# Editing a nanobody against a WGR domain-containing protein

The target was a WGR domain-containing protein, possibly just one domain of it.

Target sequence: MQLRSDMKAIHQQYTYRPLRWRWAVYHETMYRQGDSYPPKLSTIGTKVCEYQTREEARREVYRLNGWTYREKKV

Starting nanobody (VHH): QVQLVESGGGSVQAGGSLRLSCAASGSTSNILLMGWFRQAPGKEREGVAALLKSDGETYYADSVKGRFTVSLDNAKNTVYLQMNSLKPEDTALYYCAALTLNSDPFIGIGERYYWGQGTQVTVSA

This is the structural model for those sequences.
Amino acid sequence: MQLRSDMKAIHQQYTYRPLRWRWAVYHETMYRQGDSYPPKLSTIGTKVCEYQTREEARREVYRLNGWTYREKKV
Amino acid sequence: QVQLVESGGGSVQAGGSLRLSCAASGSTSNILLMGWFRQAPGKEREGVAALLKSDGETYYADSVKGRFTVSLDNAKNTVYLQMNSLKPEDTALYYCAALTLNSDPFIGIGERYYWGQGTQVTVSA
């Protein structure tokens, strides 16, 4: 989805997902389009970094979002 | 999970006014947007008005602009719809809705709507 001039960012957060053989962290921004109701919602993501394991990526996402992370490793 | 309870519906003659209320309870900190939809018999449900909690931005259907006003009491987690200059075509079942965001960061931002049971508004000529 390309950013249009009638879009306003209404929420941002970091997310994680599998990417080939690694795990990627994305910064995602949710936009509302136009001035009508219900507004059309769209999300644009930018990759921030990659990690070898799911839990490494998840830990980083919690840290970046400022959320309390429950450790499952050393 | 969010529970929504509407009130304030009723019958009124054309040109009159009504004020709807919708109280939200439960996990209300994840609510991004609160608002109102309506559905008249034989018609599709349509958006009426909404308010973005983060900055108070409001949205209106063209058919209600200038007549209806949405507002929020953050302390009570209650959204209001002030309906003025009512017309017979405003007759419908009015639903409160809340758009929430999932706190699970796996594979994107999760968004979900919660709905109230609806409150009937009837405008006679």
């Amino acid at each position: 989805m390309q950013l249009r001039s009638d879009m306003k960012a209404i929420h941002q957060q970091y997310t994680y997902r599998p990417l080939r053989w690694r795990w990627a962290v994305y910064h995602e921004t949710m936009y509302r389009q136009g001035d009508s109701y219900p507004p059309k919602l769209s999300t644009i993501g930018t990759k921030v970094c990659e990690y070898q394991t799911r839990e490494e990526a998840r830990r980083e996402v919690y840290r970046l979002n400022g959320w309390t992370y429950r450790e499952k490793k050393v | 999970q969010v529970q929504l309870v509407e009130s304030g519906g009723g019958s009124v003659q054309a040109g009159g006014s009504l004020r709807l209320s919708c109280a939200a309870s439960g996990s209300t900190s994840n609510i991004l947007l609160m608002g109102w939809f309506r559905q008249a018999p034989g018609k599709e449900r349509e958006g009426v008005a909404a308010l973005l909690k983060s900055d108070g931005e409001t949205y209106y259907a063209d058919s209600v602009k200038g007549r209806f006003t949405v507002s929020l009491d953050n302390a009570k987690n209650t959204v209001y719809l002030q309906m003025n200059s009512l017309k017979p075509e405003d007759t419908a079942l009015y639903y409160c809705a809340a758009l929430t965001l999932n706190s699970d960061p796996f594979i994107g931002i999760g968004e979900r709507y919660y709905w109230g049971q609806g409150t009937q508004v009837t405008v006679s000529a």

The site lay mostly on the target's strands, from K8 to R32, flanked by a helix bearing V61 and loops bearing Y37 and W67. The binder's CDR2 met the charged K8 and R32, while its CDR3 reached across M30 to Y16.

Each chain is numbered sequentially, without an antibody scheme. All structures and binding effects here were inferred by computation, not observed. Each candidate was made from the best binder so far, called the parent, and compared with it.

## L32V, G35F and F106V

Binder L32 rested on target I10, G35 grazed target Y37, and F106 lay against target Y16 and W23. These edits made for a worse predicted binder. No reliable pose emerged, so contacts could not explain the loss, though shrinking two contacting side chains may have contributed.

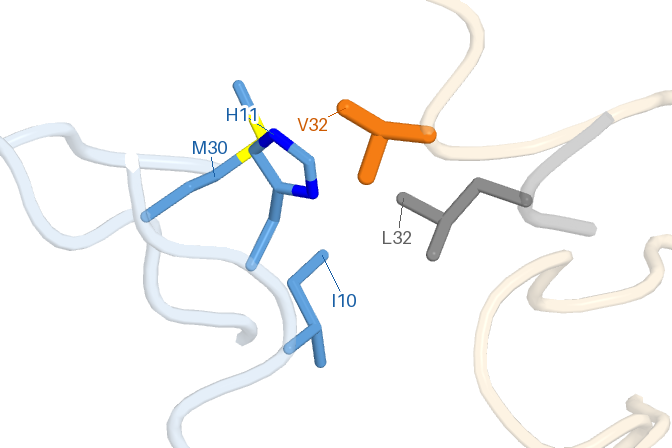
L32V near target I10, H11 and M30, with the old side chain gray, the new one orange and target residues blue. Only one of the repeated predictions is pictured each time, with dashes for its possible hydrogen bonds; the description keeps to bonds found in a majority of the models.

## G35P and L101R

Binder G35 sat at the edge of target Y37, and L101 leaned on target H11 and M30. The computed verdict was that this pair weakened binding. The binder could not be placed with confidence. Proline may have strained the backbone, but its effect was inseparable from the arginine's.

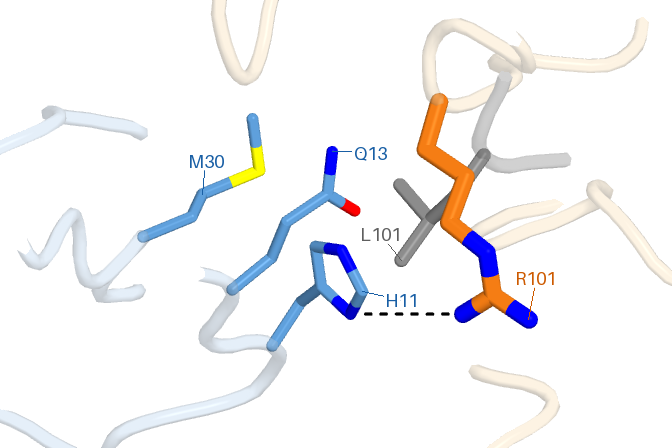
L101R with target H11, Q13 and M30.

## L101K and G108P

Binder L101 contacted target H11 and M30, while G108 brushed target T15, R17 and E28. The predicted consequence for complex formation was little difference, and the parent stayed. K101 kept target H11 but lost M30, and binder L32 shifted from target I10 to H11. Lysine's hydrocarbon stem may have partly stood in for leucine.

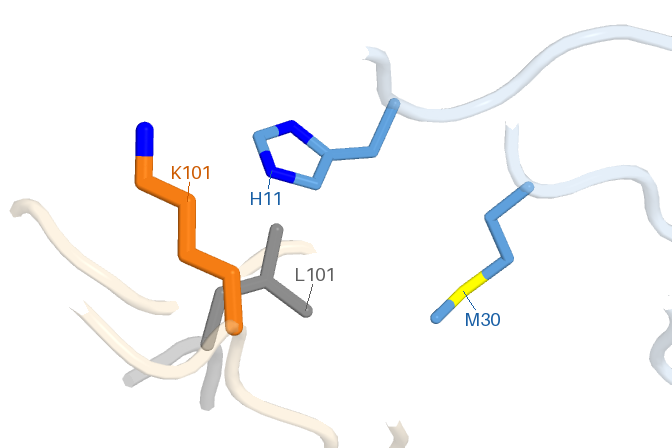
L101K with target H11 and M30.

## L33I and E57V

Binder L33 scarcely reached target P39, whereas E57 formed salt bridges with target K8 and R32. With these edits, the binder was expected to bind less tightly. Its pose was uncertain, but valine cannot form salt bridges, so removing an acid beside two basic residues was a plausible cost.

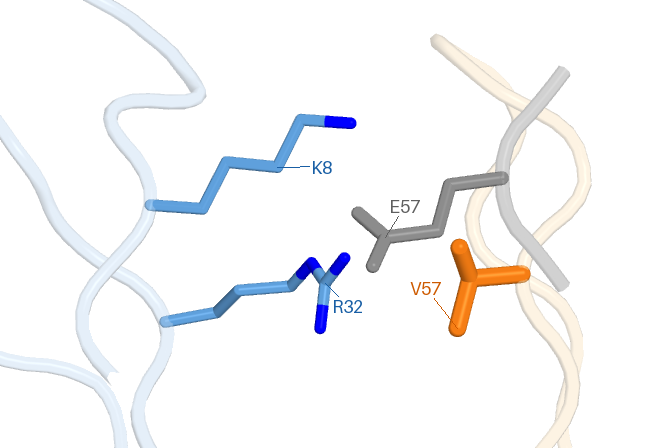
E57V with target K8 and R32.

## L52I and I109T

Binder L52 touched target I10, and I109 nestled among target H11, Q13, E28 and M30. This candidate was modelled as likely looser than the parent. It had no dependable pose. Threonine, smaller and more polar, may have covered that patch less well than isoleucine.

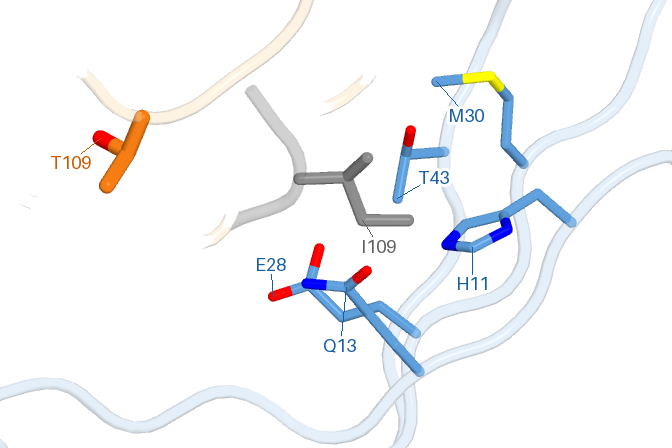
I109T laid onto the parent's pose, with target H11, Q13, E28, M30 and T43.

## F106P and I109Y

Binder F106 met the rings of target Y16 and W23, and I109 covered the patch around target M30. Against the target, the pair made for a poorer binder in the prediction. Again no convincing pose was found. Losing a ring at one position and adding bulk at the other could each have spoiled the fit.

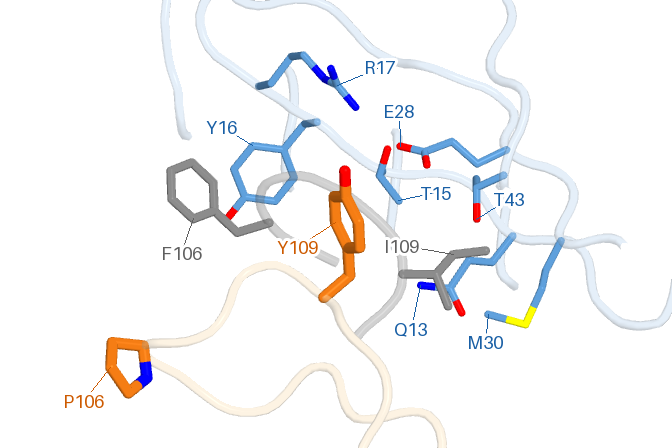
I109Y and F106P laid onto the parent's pose, near target Q13, Y16, E28 and M30.

## L33E, S103T and I107V

Binder L33 and S103 only skimmed target P39 and W67, respectively, while I107 shared a backbone hydrogen bond with target Y16. The prediction was that these edits strengthened binding, and the candidate became the parent.

E33 formed a salt bridge with target R32, and T103 gained a backbone hydrogen bond to target Q13. V107 had no steady contact, and binder E57 and Y59 lost their polar bonds to target R32. The new bonds may have outweighed these losses, though no edit was tested alone.

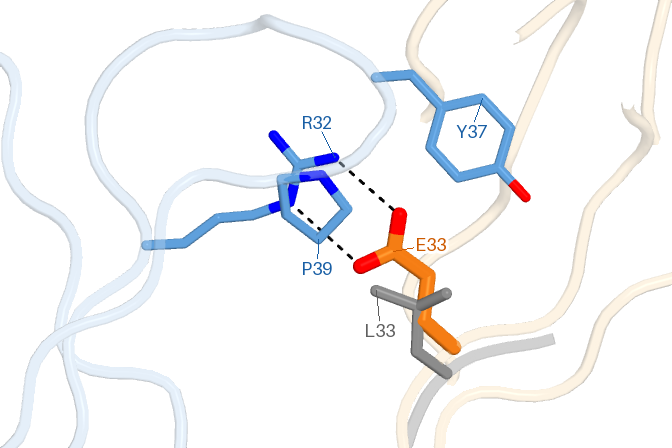
L33E with target R32, Y37 and P39.

## L101I and Y113L

Binder L101 lay on target H11 and M30, and Y113 lightly touched target Y37, P38 and P39. The edited binder was expected to bind about as tightly, so the parent was kept. I101 preserved both contacts, as suits a similar hydrophobic side chain. L113 made no lasting contact, but there had apparently been little to lose.

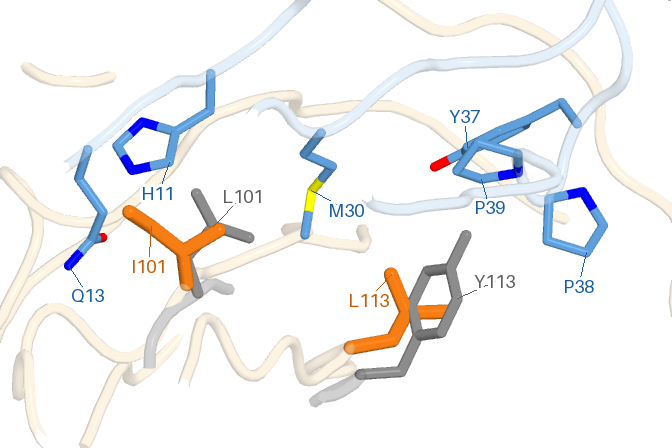
L101I and Y113L with target H11, M30, Y37, P38 and P39.

## G108N and E111S

Binder G108 grazed target T15 and E28, and E111 rested on target L41. This candidate was computed as likely tighter than the parent and replaced it.

Both new residues touched the target only lightly. Nearby, however, binder V107 gained backbone hydrogen bonds with target T15 and Y16, and F106 reached target R54, although I109 left target E28. The benefit may have been indirect, through a better-seated CDR3.

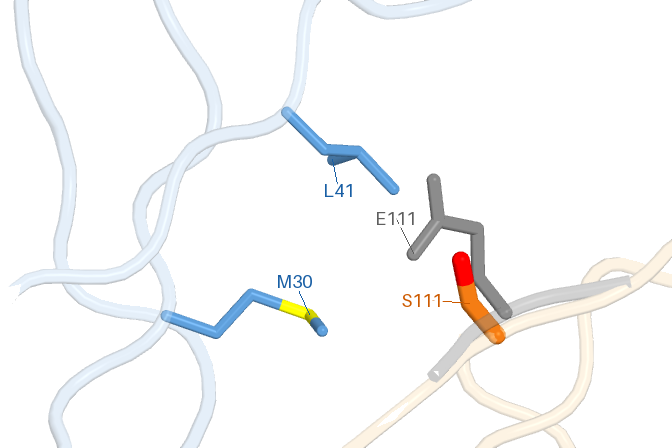
E111S with target M30 and L41.

## P105M and G110W

Binder P105 pressed against target Y16, V61 and W67 and hydrogen-bonded to the Y16 backbone, while G110 brushed target M30. The predicted consequence for complex formation was a large loss.

M105 kept those contacts and W110 remained marginal, so their own contacts explained little. Elsewhere, binder T103, F106 and I109 lost links to target Q13, R54 and H11, respectively. Losing proline's rigidity or adding tryptophan's bulk may have distorted the loop.

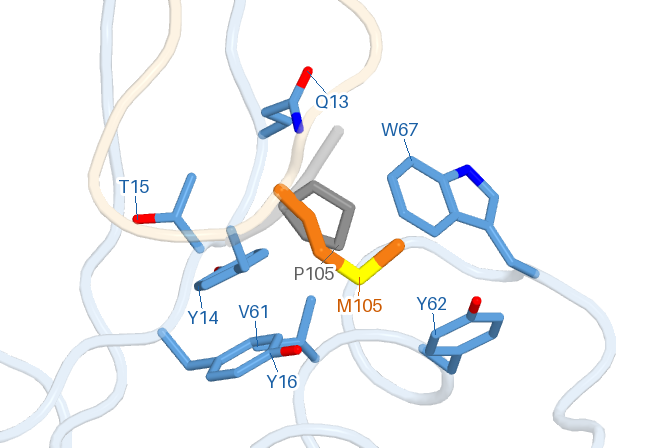
P105M with target Y16, V61, Y62 and W67.

## V107I and G110K

Binder V107 made backbone hydrogen bonds with target T15, Y16 and R17, and G110 lay just within reach of target M30. These edits made for a better predicted binder and were carried forward. The restored I107 kept the same bonds, and K110 found no steady partner. Binder I109 exchanged target T43 for E28, which hardly explained the gain.

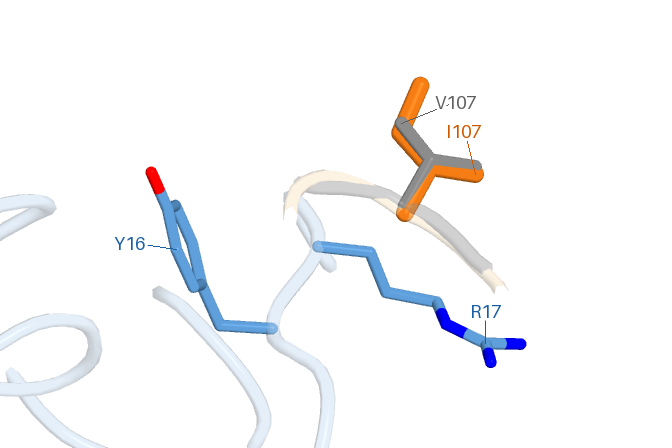
V107I with target Y16 and R17.

## F106M and N108R

Binder F106 contacted target Y16, W23 and R54, while N108 skimmed target T15 and E28. The computed estimate was that binding stayed roughly unchanged, and neither edit was kept.

M106 retained all three partners, suggesting that a flexible hydrophobic chain could replace the ring. R108 lay against target E28 but also the like-charged R17, and binder I107 lost its bonds to target T15 and Y16. Gains and losses may have cancelled.

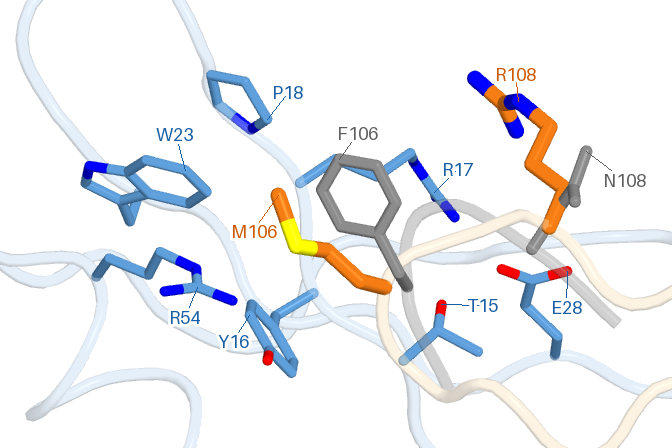
F106M and N108R with target Y16, R17, W23, E28 and R54.

## S54I and T100V

Neither S54 nor T100 of the binder touched the target consistently. With these edits, the binder was expected to bind more tightly, and it became the parent. I54 settled against target I10, while V100 still had no steady partner. Added hydrophobic contact was a plausible reason, though V100 might have helped by shaping CDR3.

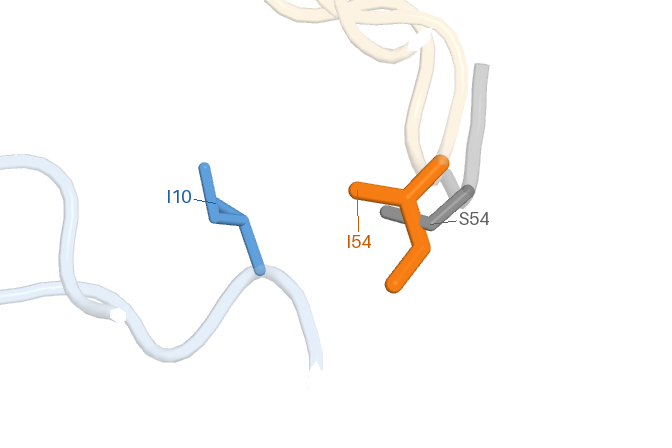
S54I with target I10.

## L99F and F106Y

Binder L99 leaned on target L41, and F106 on target Y16, W23 and R54. The candidate was modelled as likely looser than the parent. F99 added contact with target M30, while Y106 lost target R54. The extra hydroxyl may have fitted poorly, or the larger F99 may have crowded the loop.

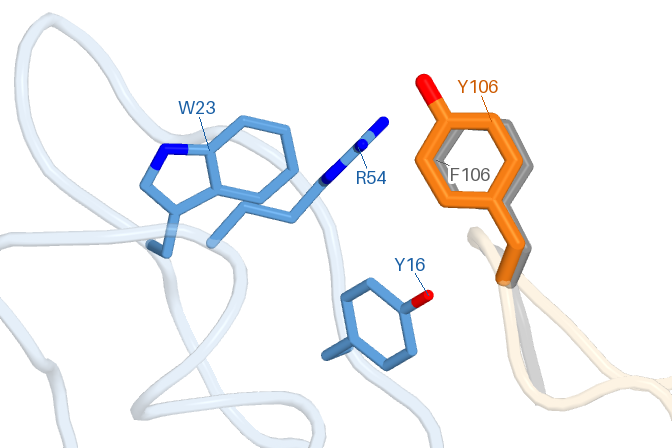
F106Y with target Y16, W23 and R54.

## Y59W, P105Y and Y113F

Binder Y59 rested on target R32 and D35, P105 sat against target Y16, V61 and W67, and Y113 grazed target Y37 to P39. For complex formation, the prediction was a heavy loss.

W59 and F113 both engaged the target loop around Y37, but Y105 had no stable contact, and binder T103 let go of target Q13 and W67. Tyrosine probably did not fit proline's place, and the added contacts apparently could not compensate.

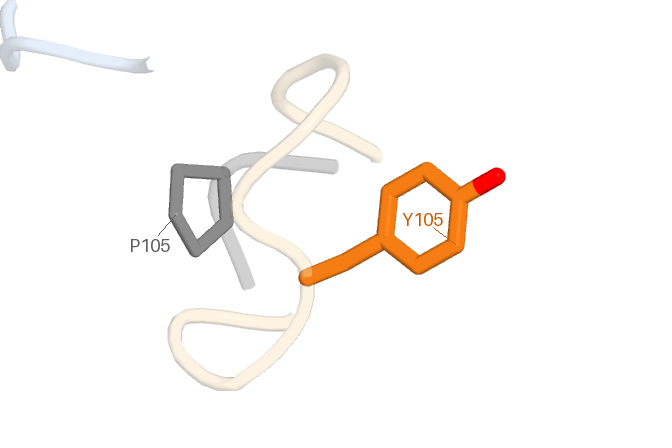
P105Y with the parent laid onto the new pose and no target residue close enough to draw.

## G35F, I54Y and I109H

Binder G35 bordered target Y37, I54 touched target I10, and I109 met target H11, Q13, E28 and M30. Together these edits made for a far worse predicted binder. No trustworthy pose was available to explain why, although three new rings could have crowded the interface.

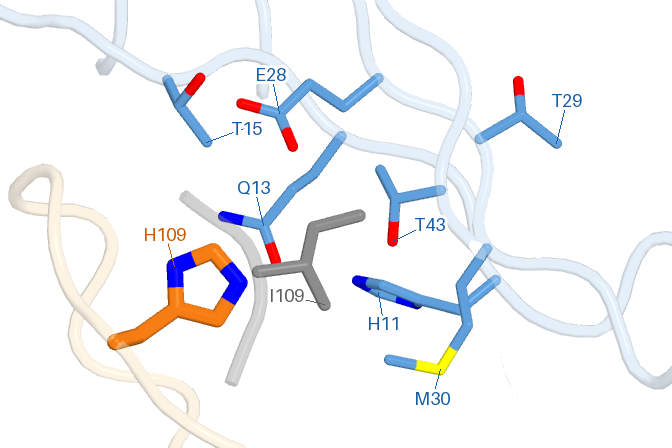
I109H laid onto the parent's pose, near target H11, Q13, E28 and M30.

## G35S, P105G and F106K

Binder G35 brushed target Y37, while P105 and F106 together covered target Y16, W23, R54, V61 and W67. The prediction was that these edits greatly weakened binding. S35 had no steady contact, G105 only skimmed target Y16, and K106 moved to target W67, which binder T103 lost. Replacing a rigid, hydrophobic pair with a flexible, charged one probably unseated this part of CDR3.

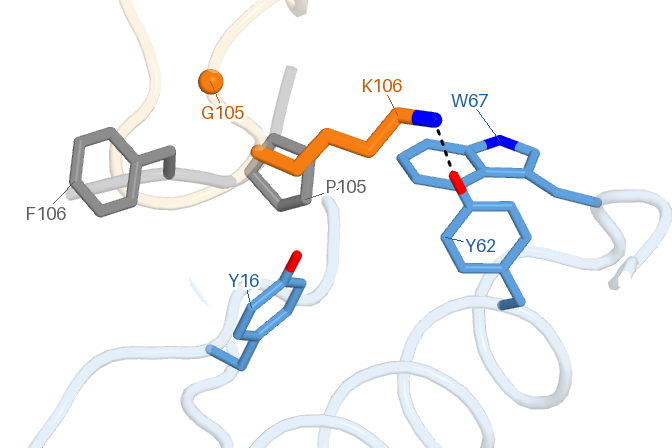
P105G and F106K with the parent laid onto the new pose, near target Y16, Y62 and W67.

## The resulting design and the target's preferences

The best design was the candidate that introduced S54I and T100V. It also carried L33E, S103T, G108N, G110K and E111S, with position 107 back at isoleucine. It was predicted to bind far better than the start, with a confidently modelled interface.

Final sequence: QVQLVESGGGSVQAGGSLRLSCAASGSTSNILEMGWFRQAPGKEREGVAALLKIDGETYYADSVKGRFTVSLDNAKNTVYLQMNSLKPEDTALYYCAALVLNTDPFINIKSRYYWGQGTQVTVSA

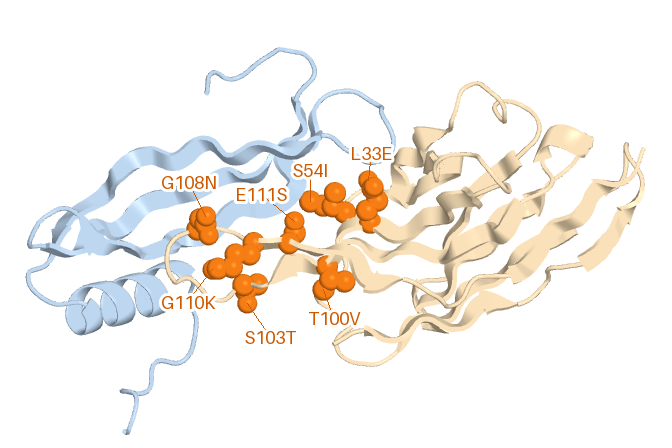
The final complex, with the target pale blue, the binder pale orange and side chains that differ from the start as orange spheres.

Because edits always came in groups, the lessons for single positions remain inferences. The predictions favored a CDR3 whose backbone bonded to target Y16 at binder positions 105 and 107. They preferred proline at 105, phenylalanine or perhaps methionine at 106, and isoleucine at 109 against the patch around target M30. Binder 107 accepted valine or isoleucine, and 101 and 108 tolerated several side chains.

Around that core, the predictions favored acids at binder 33, 55 and 57 facing target R32 and K8, and aliphatic side chains at 52 and 54 over target I10. Binder T103 linked target Q13 and W67, while the unedited framework F37 rested on target Y37 and P38.

The predictions argued against replacing binder G35, P105 or I109, removing the acid at 57, or putting a small or polar side chain at 106. Above all, they favored additions that left CDR3 seated against target Y16.